# Mutating a nanobody against a Mesorhizobium EthD domain

The target is an EthD domain-containing protein from Mesorhizobium sp. 131-2-1: MAKMLVIYKTPADPEAFDRHYFEVHVPLAKKLPGLRRYDISRRPIIKRSAGEMPYLVGTLYFDSLADMQSAFATEIGIACAADRRILAPGDDDLTMLLFDVDEV

The starting binder is a 120-residue nanobody: QVQLVETGGGLVQAGGSLRLSCAASGNTSNIIVMGWFRQAPGKQRELVAAIIAGKGTYYADSVKGRFTISRDNTKGSVYLQMNSLKPEDTAVYYCAAIDASGKGKGYDYWGRGTQVTVSS

In silico complex, binder last:
């Protein structure tokens, strides 16, 4: 199993972000081939460490990193990447982490 | 439940311009992406340009700086302005759309295509 973790900073206009995220980004991402699950953080997020408070954490689940990379190479994946630039236009507005998962 | 119709194709000399139009009809209220694809003989269909929710754009590297996608939000029409055309741009061009409520993977609706031929 593999995960893509997308961590957004507080946007300039949170209401506009939320409308676009739920009306456009989420329905688009659900069309990704091989996507097994997609969930988001519920507000408020409780942060137990120093650093900047995240606004929204999204998690996308795939069977493998290879399947994830294949999905993001498709026309749907291309559209998702373009839409993330609308949601998070600055280089520092989001963090994306892609990894395989081990059960411990 | 959405029909897409392409117009504006034709024959043009290298260096010329064409403007493709895509008219969408039917229940278009949930369309979140409109895109232009092309397929040359013997090649796979490729995404050329896309517009997301009327604001975000994508262009294939082969057309950047030459092609511009735009949308008339009043009519829901999408346009592809193609400048500095080259013989390698010769293809059937398809309009396609993604519906937010659609259950399928990929683009939900496709036009029948319009031929663009660029002569040297």
């Amino acid at each position: 199993m593999a995960k893509m973790l997308v961590i957004y900073k507080t946007p300039a206009d949170p209401e506009a972000f939320d409308r676009h995220y739920f009306e456009v980004h989420v329905p688009l991402a659900k069309k990704l081939p091989g996507l097994r699950r997609y969930d988001i953080s519920r507000r408020p997020i409780i942060k137990r460490s120093a650093g900047e408070m995240p606004y929204l954490v999204g998690t996308l689940y795939f069977d493998s990193l290879a399947d994830m990379q294949s999905a993001f190479a498709t026309e749907i994946g291309i559209a998702c990447a373009a839409d993330r630039r609308i949601l998070a236009p600055g280089d520092d507005d989001l963090t994306m982490l892609l990894f395989d998962v081990d059960e411990v | 439940q959405v029909q897409l119709v392409e117009t504006g194709g034709g024959l043009v000399q290298a260096g010329g311009s064409l403007r493709l139009s895509c008219a969408a009809s039917g229940n278009t209220s949930n369309i979140i992406v409109m895109g232009w694809f092309r397929q040359a003989p013997g090649k796979q269909r490729e995404l050329v340009a896309a517009i997301i929710a009327g604001k975000g754009t994508y262009y294939a590297d082969s057309v950047k700086g030459r092609f511009t996608i735009s949308r008339d939000n009043t009519k829901g029409s999408v346009y592809l302005q193609m400048n500095s055309l080259k013989p390698e741009d010769t293809a059937v061009y398809y309009c396609a759309a993604i519906d937010a409520s659609g259950k399928g993977k990929g683009y939900d609706y496709w036009g029948r295509g319009t031929q663009v031929t660029v002569s040297s």

The site is mostly helical. One target stretch presents Val24, Pro27, Leu28, Lys30 and Lys31, leading into a loop at Leu32. Another runs from Glu75 and Ile76 to Ile86. The nanobody meets them with its binding loops, CDR1 to CDR3, and framework residues Phe37 and Leu47. Numbering is sequential along each chain and follows no antibody scheme.

Every structure and outcome here is computed, with no laboratory measurement behind it. Each candidate mutates the best binder so far, called the parent sequence, and is compared with it.

## p.Ile32Phe

Q: Ile32 in CDR1 rests against target Val24 and Leu28. What does p.Ile32Phe do?

A: Computed binding goes down sharply, and no reliable complex emerges. Both side chains are hydrophobic, so the ring's size or shape is the likely problem.

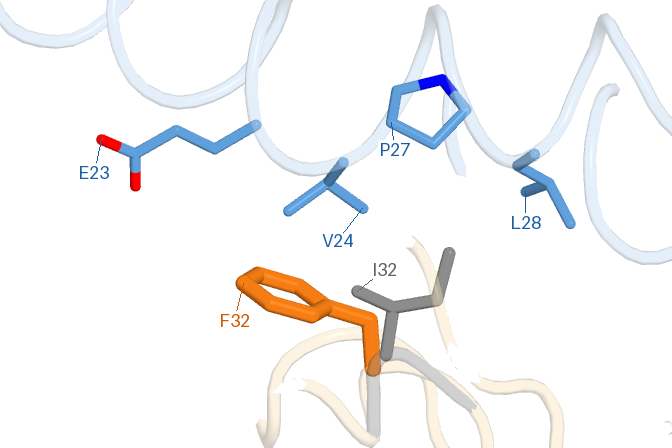
p.Ile32Phe overlaid on the parent pose near target Val24 and Leu28, with the old side chain gray, the new one orange and target residues blue. Here and below, any dashes link polar atoms that lie close in one sampled model; the text follows the consensus of the predictions, so the two can differ.

## p.Gly104Ser and p.Asp108Tyr

Q: In CDR3, Gly104's backbone hydrogen-bonds to target Lys31, and Asp108 forms a salt bridge with that lysine. How do p.Gly104Ser and p.Asp108Tyr fare?

A: They bring a large predicted loss and an uncertain pose. Tyrosine cannot supply the negative charge, though serine could also constrain the loop.

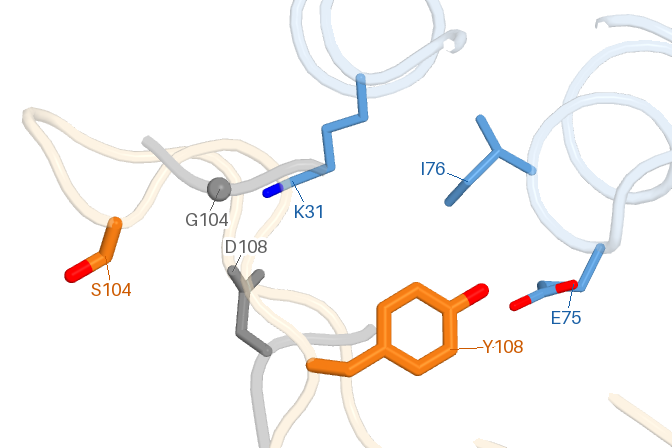
p.Gly104Ser and p.Asp108Tyr on the parent pose, near target Lys31, Glu75 and Ile76.

## p.Lys105Leu

Q: CDR3's Lys105 hydrogen-bonds to the backbone of target Lys30 and Leu32 and lies against Lys31. What follows from p.Lys105Leu?

A: Predicted affinity is far lower, with no dependable placement. Lysine's amino group probably caps carbonyls exposed at the end of the target helix, which leucine cannot do.

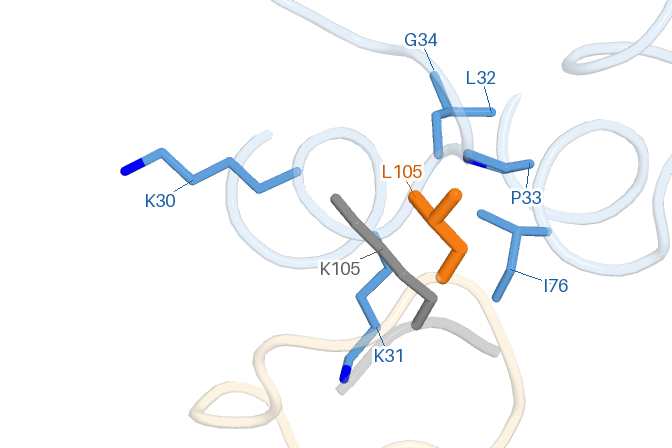
p.Lys105Leu on the parent pose, beside target Lys30, Lys31 and Leu32.

## p.Lys55Thr, p.Gly106Tyr and p.Asp108Leu

Q: Lys55 in CDR2 contacts target Ile86, Gly106 grazes target Lys31 and Ile76, and Asp108 holds the salt bridge. What about p.Lys55Thr, p.Gly106Tyr and p.Asp108Leu together?

A: This is a much poorer predicted binder, lacking a credible pose. Removing the acid or crowding position 106 could be responsible, but no mutation is isolated.

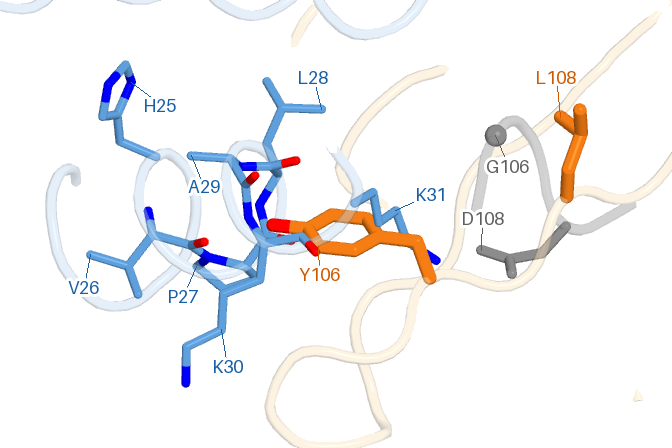
p.Gly106Tyr and p.Asp108Leu on the parent pose, with target His25 through Lys31.

## p.Tyr107Asn

Q: Tyr107 in CDR3 leans on target Glu75. What is the effect of p.Tyr107Asn?

A: Computed binding drops steeply and the docking becomes uncertain. Asparagine can hydrogen-bond but is small, suggesting that the ring's broad surface matters.

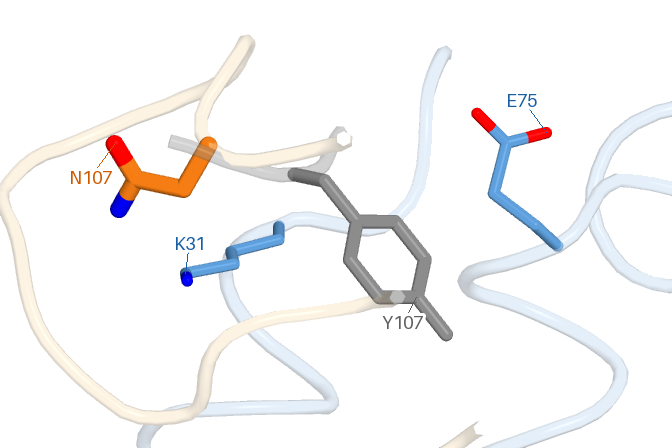
p.Tyr107Asn with target Lys31 and Glu75.

## p.Lys55Arg and p.Lys103Thr

Q: Lys55 sits against target Ile86, while CDR3's Lys103 only brushes target Lys31. Where do p.Lys55Arg and p.Lys103Thr lead?

A: To a predicted gain, so this becomes the parent sequence. Arg55 keeps the Ile86 contact, and Thr103 has no lasting partner. The contacts do not explain the result, though removing a positive charge near Lys31 may ease repulsion.

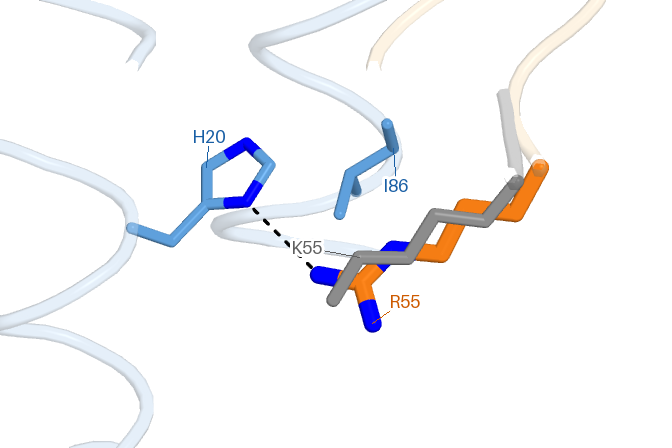
p.Lys55Arg with target His20 and Ile86.

## p.Tyr58Trp, p.Ile98Trp and p.Lys105Ser

Q: CDR2's Tyr58 touches target Ile78, CDR3's Ile98 meets target Leu28, Lys31 and Ile76, and Lys105 bonds to target Lys30's backbone. How do p.Tyr58Trp, p.Ile98Trp and p.Lys105Ser compare?

A: Predicted affinity is much lower, and no trustworthy complex forms. The tryptophans may overfill their spaces, and serine probably lacks lysine's reach.

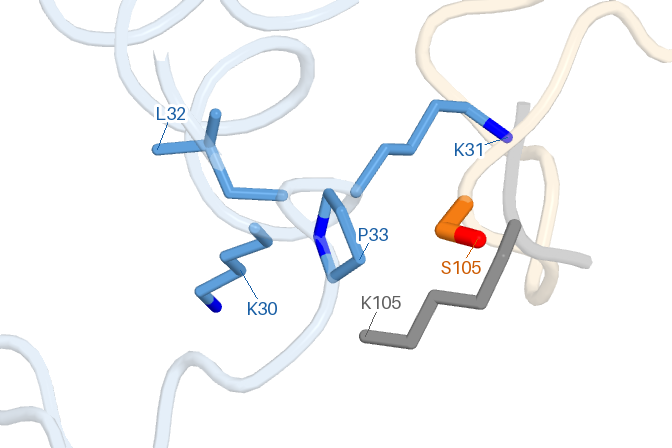
p.Lys105Ser on the parent pose, near target Lys30 through Pro33.

## p.Asp99Gly, p.Ala100Thr and p.Lys105Arg

Q: In CDR3, Asp99 skims target Lys31, Ala100 rests on target Pro27, and Lys105 reaches the target backbone. What comes of p.Asp99Gly, p.Ala100Thr and p.Lys105Arg?

A: The predicted loss is large and the pose unresolved. Keeping a positive charge at 105 is not enough here. Arginine may fit badly, or the other mutations may disturb the loop.

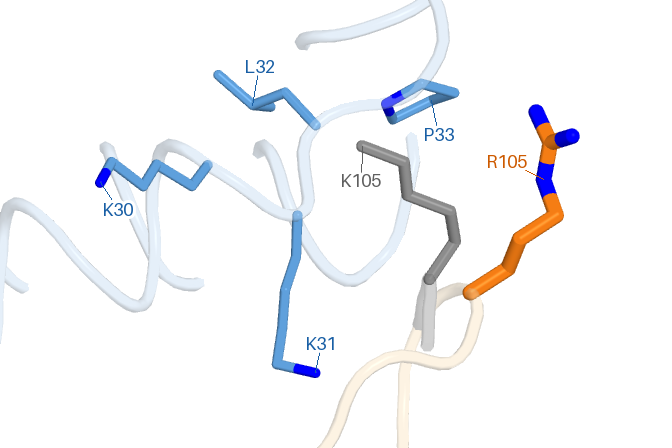
p.Lys105Arg on the parent pose, near target Lys30 through Pro33.

## p.Gly104Tyr and p.Lys105Thr

Q: Gly104 bonds through its backbone to target Lys31, and Lys105 to the backbone of target Lys30. What happens with p.Gly104Tyr and p.Lys105Thr?

A: Computed binding goes far down, without a convincing pose. Threonine is probably too short for lysine's bond, and tyrosine may restrict the turn.

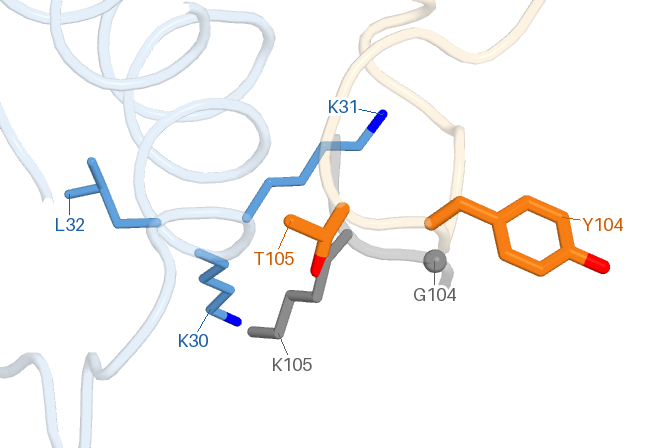
p.Gly104Tyr and p.Lys105Thr with target Lys30, Lys31 and Leu32.

## p.Gly54Asp, p.Gly56Ser and p.Tyr107Phe

Q: In CDR2, Gly54 has no regular partner and Gly56 grazes target Ile86. Tyr107 contacts target Glu75. What do p.Gly54Asp, p.Gly56Ser and p.Tyr107Phe do?

A: They make a better predicted binder, and all are carried forward. Ser56 hydrogen-bonds to target Ala82's backbone and touches Ile86. Phe107 meets target Ile76 as well as Glu75, while Asp54 stays unengaged.

Elsewhere, Ile52 picks up target Ala79, Lys105 regains its bond to target Leu32, and Leu47 loses a contact with target Ile78. The serine bond and added hydrophobic packing are both plausible contributors.

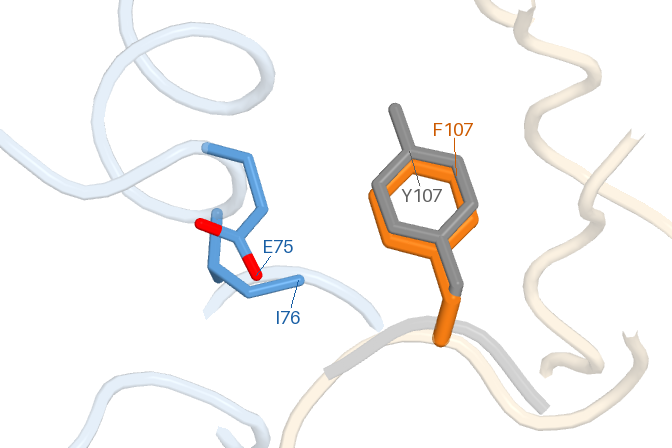
p.Tyr107Phe with target Glu75 and Ile76.

## p.Ile52Phe and p.Tyr58Met

Q: CDR2's Ile52 nestles against target Ala79, Ala82 and Asp83, and Tyr58 against target Ile78. How does the parent sequence take p.Ile52Phe and p.Tyr58Met?

A: Predicted affinity falls a long way, and the binder cannot be placed reliably. Phenylalanine may be too bulky so close to the helix, or methionine may poorly replace a flat ring.

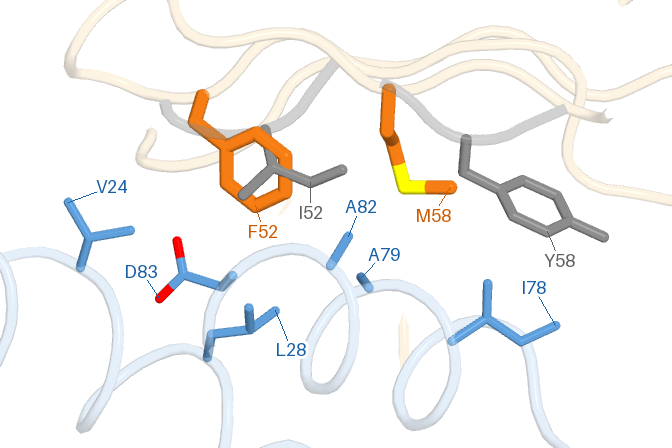
p.Ile52Phe and p.Tyr58Met near target Ile78, Ala79, Ala82 and Asp83.

## p.Tyr58Ser, p.Ile98Gly and p.Gly106Pro

Q: Tyr58 meets target Ile78. Ile98 contacts target Lys31 and Ile76, which Gly106 just brushes. What results from p.Tyr58Ser, p.Ile98Gly and p.Gly106Pro?

A: A large predicted loss, with no settled pose. Serine and glycine strip away packing surface, while proline could distort CDR3.

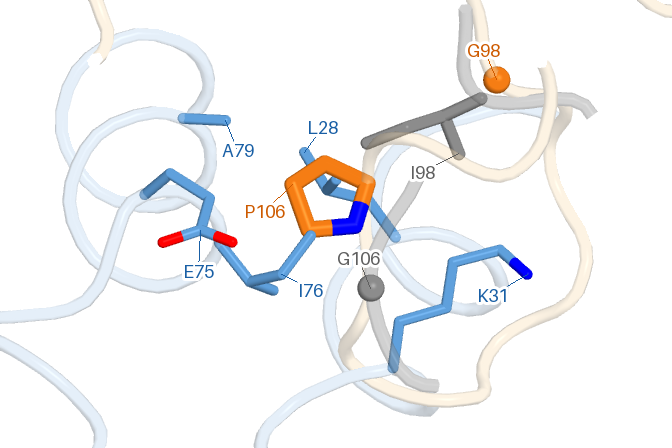
p.Ile98Gly and p.Gly106Pro on the parent pose, near target Leu28, Lys31 and Ile76.

## p.Ser56Phe

Q: Ser56 hydrogen-bonds to target Ala82's backbone and touches Ile86. What does p.Ser56Phe change?

A: Computed binding goes down. Phe56 spreads over target Ala82, Arg85 and Ile86 but forfeits the hydrogen bond. The wider contact apparently does not make up for losing a small polar side chain.

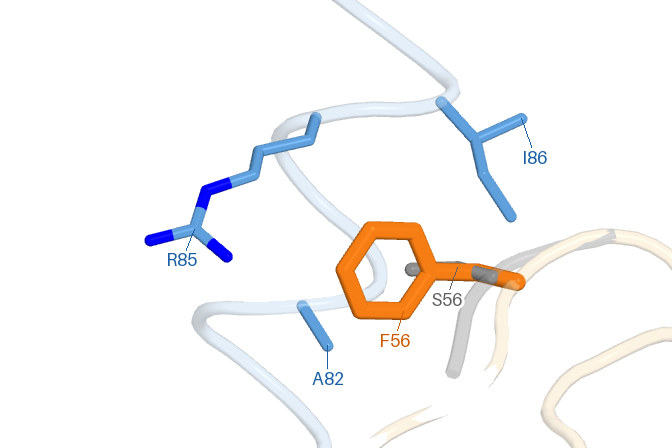
p.Ser56Phe with target Ala82, Arg85 and Ile86.

## p.Gly102Val

Q: CDR3's Gly102 makes only glancing contact with target Lys31 in the current parent sequence. How does p.Gly102Val fare?

A: Predicted affinity is higher, and the mutation stays. The backbones of Val102 and Asp99 now hydrogen-bond to Lys31, while Gly104's bond disappears. Since the new bonds use the main chain, valine probably helps by shaping the loop.

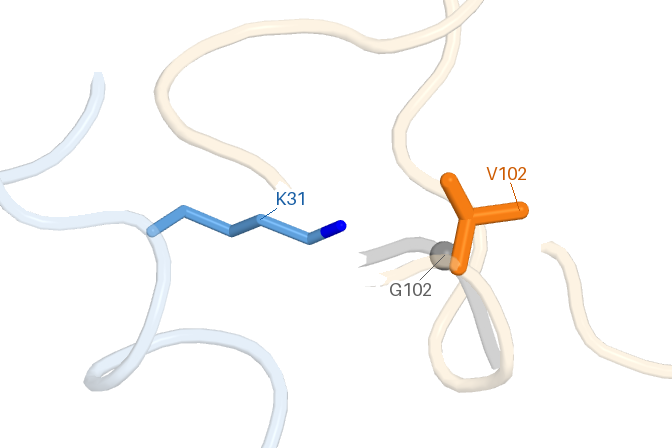
p.Gly102Val with target Lys31.

## p.Arg55Val, p.Val102Tyr and p.Gly106Glu

Q: Arg55 contacts target Ile86. Val102's backbone bonds to target Lys31, and Gly106 now shares a backbone-to-backbone bond with that residue. What follows p.Arg55Val, p.Val102Tyr and p.Gly106Glu?

A: The candidate is a far poorer predicted binder. Val55 and Tyr102 keep their predecessors' contacts, but Glu106 loses the bond. Gly104 bonds to Lys31 again and Ile98 gains target Leu28, yet Ile32, Ile52 and Ala53 lose target Pro27, Ala79 and Val24, respectively. The binder seems to shift across the site.

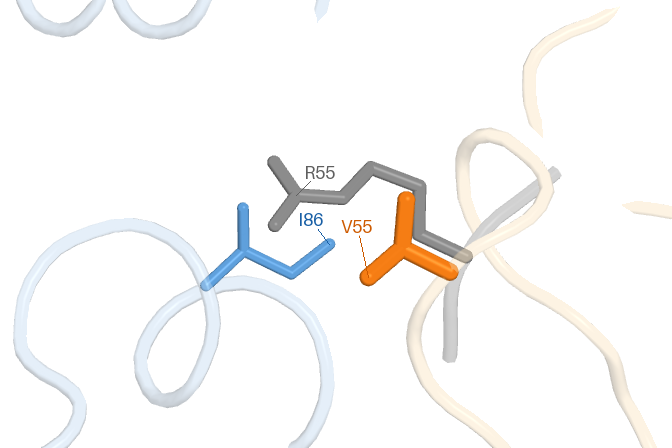
p.Arg55Val with target Ile86.

## p.Arg55Met, p.Ile98Val and p.Phe107Leu

Q: Arg55 touches target Ile86, Ile98 target Lys31 and Ile76, and Phe107 target Glu75 and Ile76. What about p.Arg55Met, p.Ile98Val and p.Phe107Leu?

A: The result is a predicted loss. Met55 retains Ile86, Val98 trades Ile76 for target Leu28, and Leu107 keeps only Glu75. Val33 gains Leu28 and Leu47 gains target Ile78, but these apparently fail to offset the lost packing on Ile76.

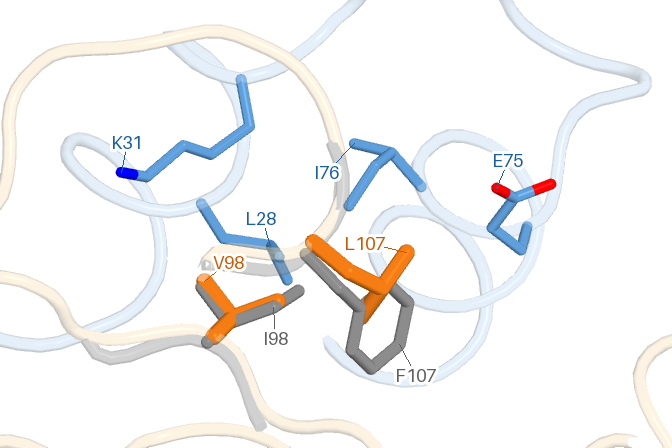
p.Ile98Val and p.Phe107Leu with target Leu28, Lys31, Glu75 and Ile76.

## p.Thr57Ser, p.Thr103Val and p.Gly106Glu

Q: CDR2's Thr57 grazes target Arg85, Thr103 brushes target Lys31, and Gly106 bonds to Lys31's backbone. Where do p.Thr57Ser, p.Thr103Val and p.Gly106Glu take the design?

A: Computed binding goes down heavily. Ser57 gains a backbone bond to Arg85, Val103 remains peripheral, and Gly104 bonds to Lys31. However, positions 106 and 99 lose their Lys31 bonds, Ile32 leaves target Pro27, and Phe107 leaves target Glu75. Glutamate, also present in an earlier large loss, may displace CDR3.

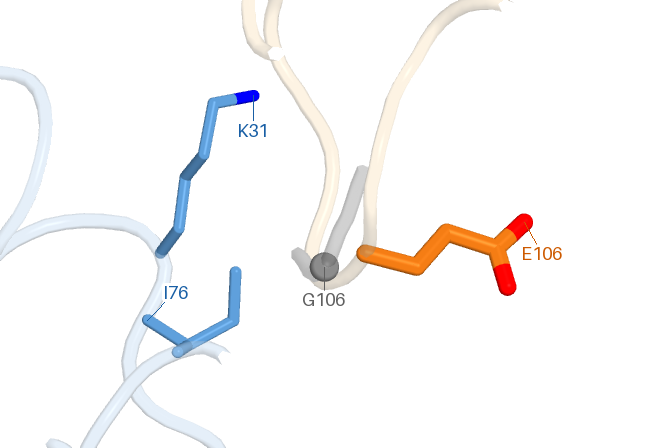
p.Gly106Glu with target Lys31 and Ile76.

## p.Gly104Asn, p.Gly106Asn and p.Asp108Trp

Q: Gly104 skims target Lys30 and Lys31, while Gly106's backbone and Asp108's acid both engage Lys31. What do p.Gly104Asn, p.Gly106Asn and p.Asp108Trp bring?

A: Predicted affinity is far lower, with no reliable pose. Tryptophan rules out the salt bridge, and the asparagines may crowd the loop.

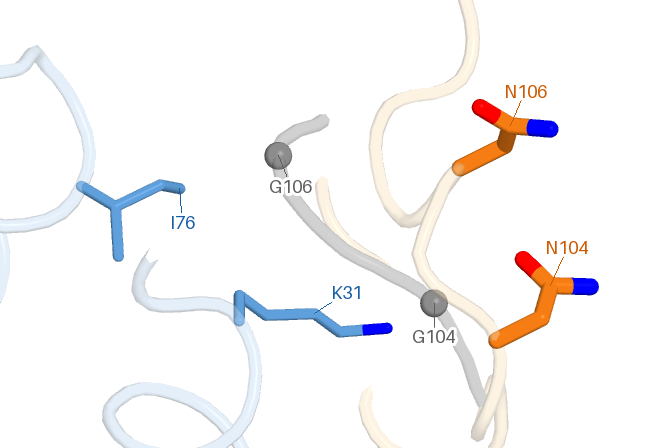
p.Gly104Asn and p.Gly106Asn on the parent pose, near target Lys31 and Ile76.

## The resulting design

The best design carries p.Gly54Asp, p.Lys55Arg, p.Gly56Ser, p.Gly102Val, p.Lys103Thr and p.Tyr107Phe. It is a far better predicted binder than the start, with a confidently modelled interface.

Its sequence is: QVQLVETGGGLVQAGGSLRLSCAASGNTSNIIVMGWFRQAPGKQRELVAAIIADRSTYYADSVKGRFTISRDNTKGSVYLQMNSLKPEDTAVYYCAAIDASVTGKGFDYWGRGTQVTVSS

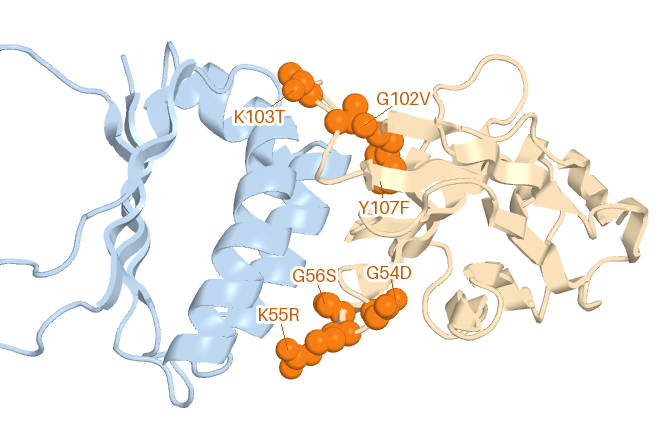
The final complex, with the target pale blue, the binder pale orange and side chains that differ from the start as orange spheres.

## What this target wants

The predictions favor a CDR3 gathered around target Lys31, with a salt bridge from Asp108 and backbone bonds from Asp99, Val102 and Gly106. Beside them, Lys105 supplies a long hydrogen-bond donor for the backbone of target Lys30 and Leu32.

They also favor closely sized packing groups: Ile32 on target Val24, Pro27 and Leu28, Ile52 on target Ala79, Ala82 and Asp83, and Tyr58 on target Ile78. Ile98 and an aromatic ring at 107 cover target Ile76, with that ring, Phe37 and Leu47 meeting target Glu75. Near target Ile86, Arg55 and a small Ser56 are favored, although the final model shows serine packing without its earlier hydrogen bond.

Single mutations argue against phenylalanine at 32 or 56, leucine at 105 and asparagine at 107. Replacing Gly104, Gly106, Asp108, Tyr58 or Ile98 always accompanies a predicted loss, but only in combinations, so the case for keeping each is less certain.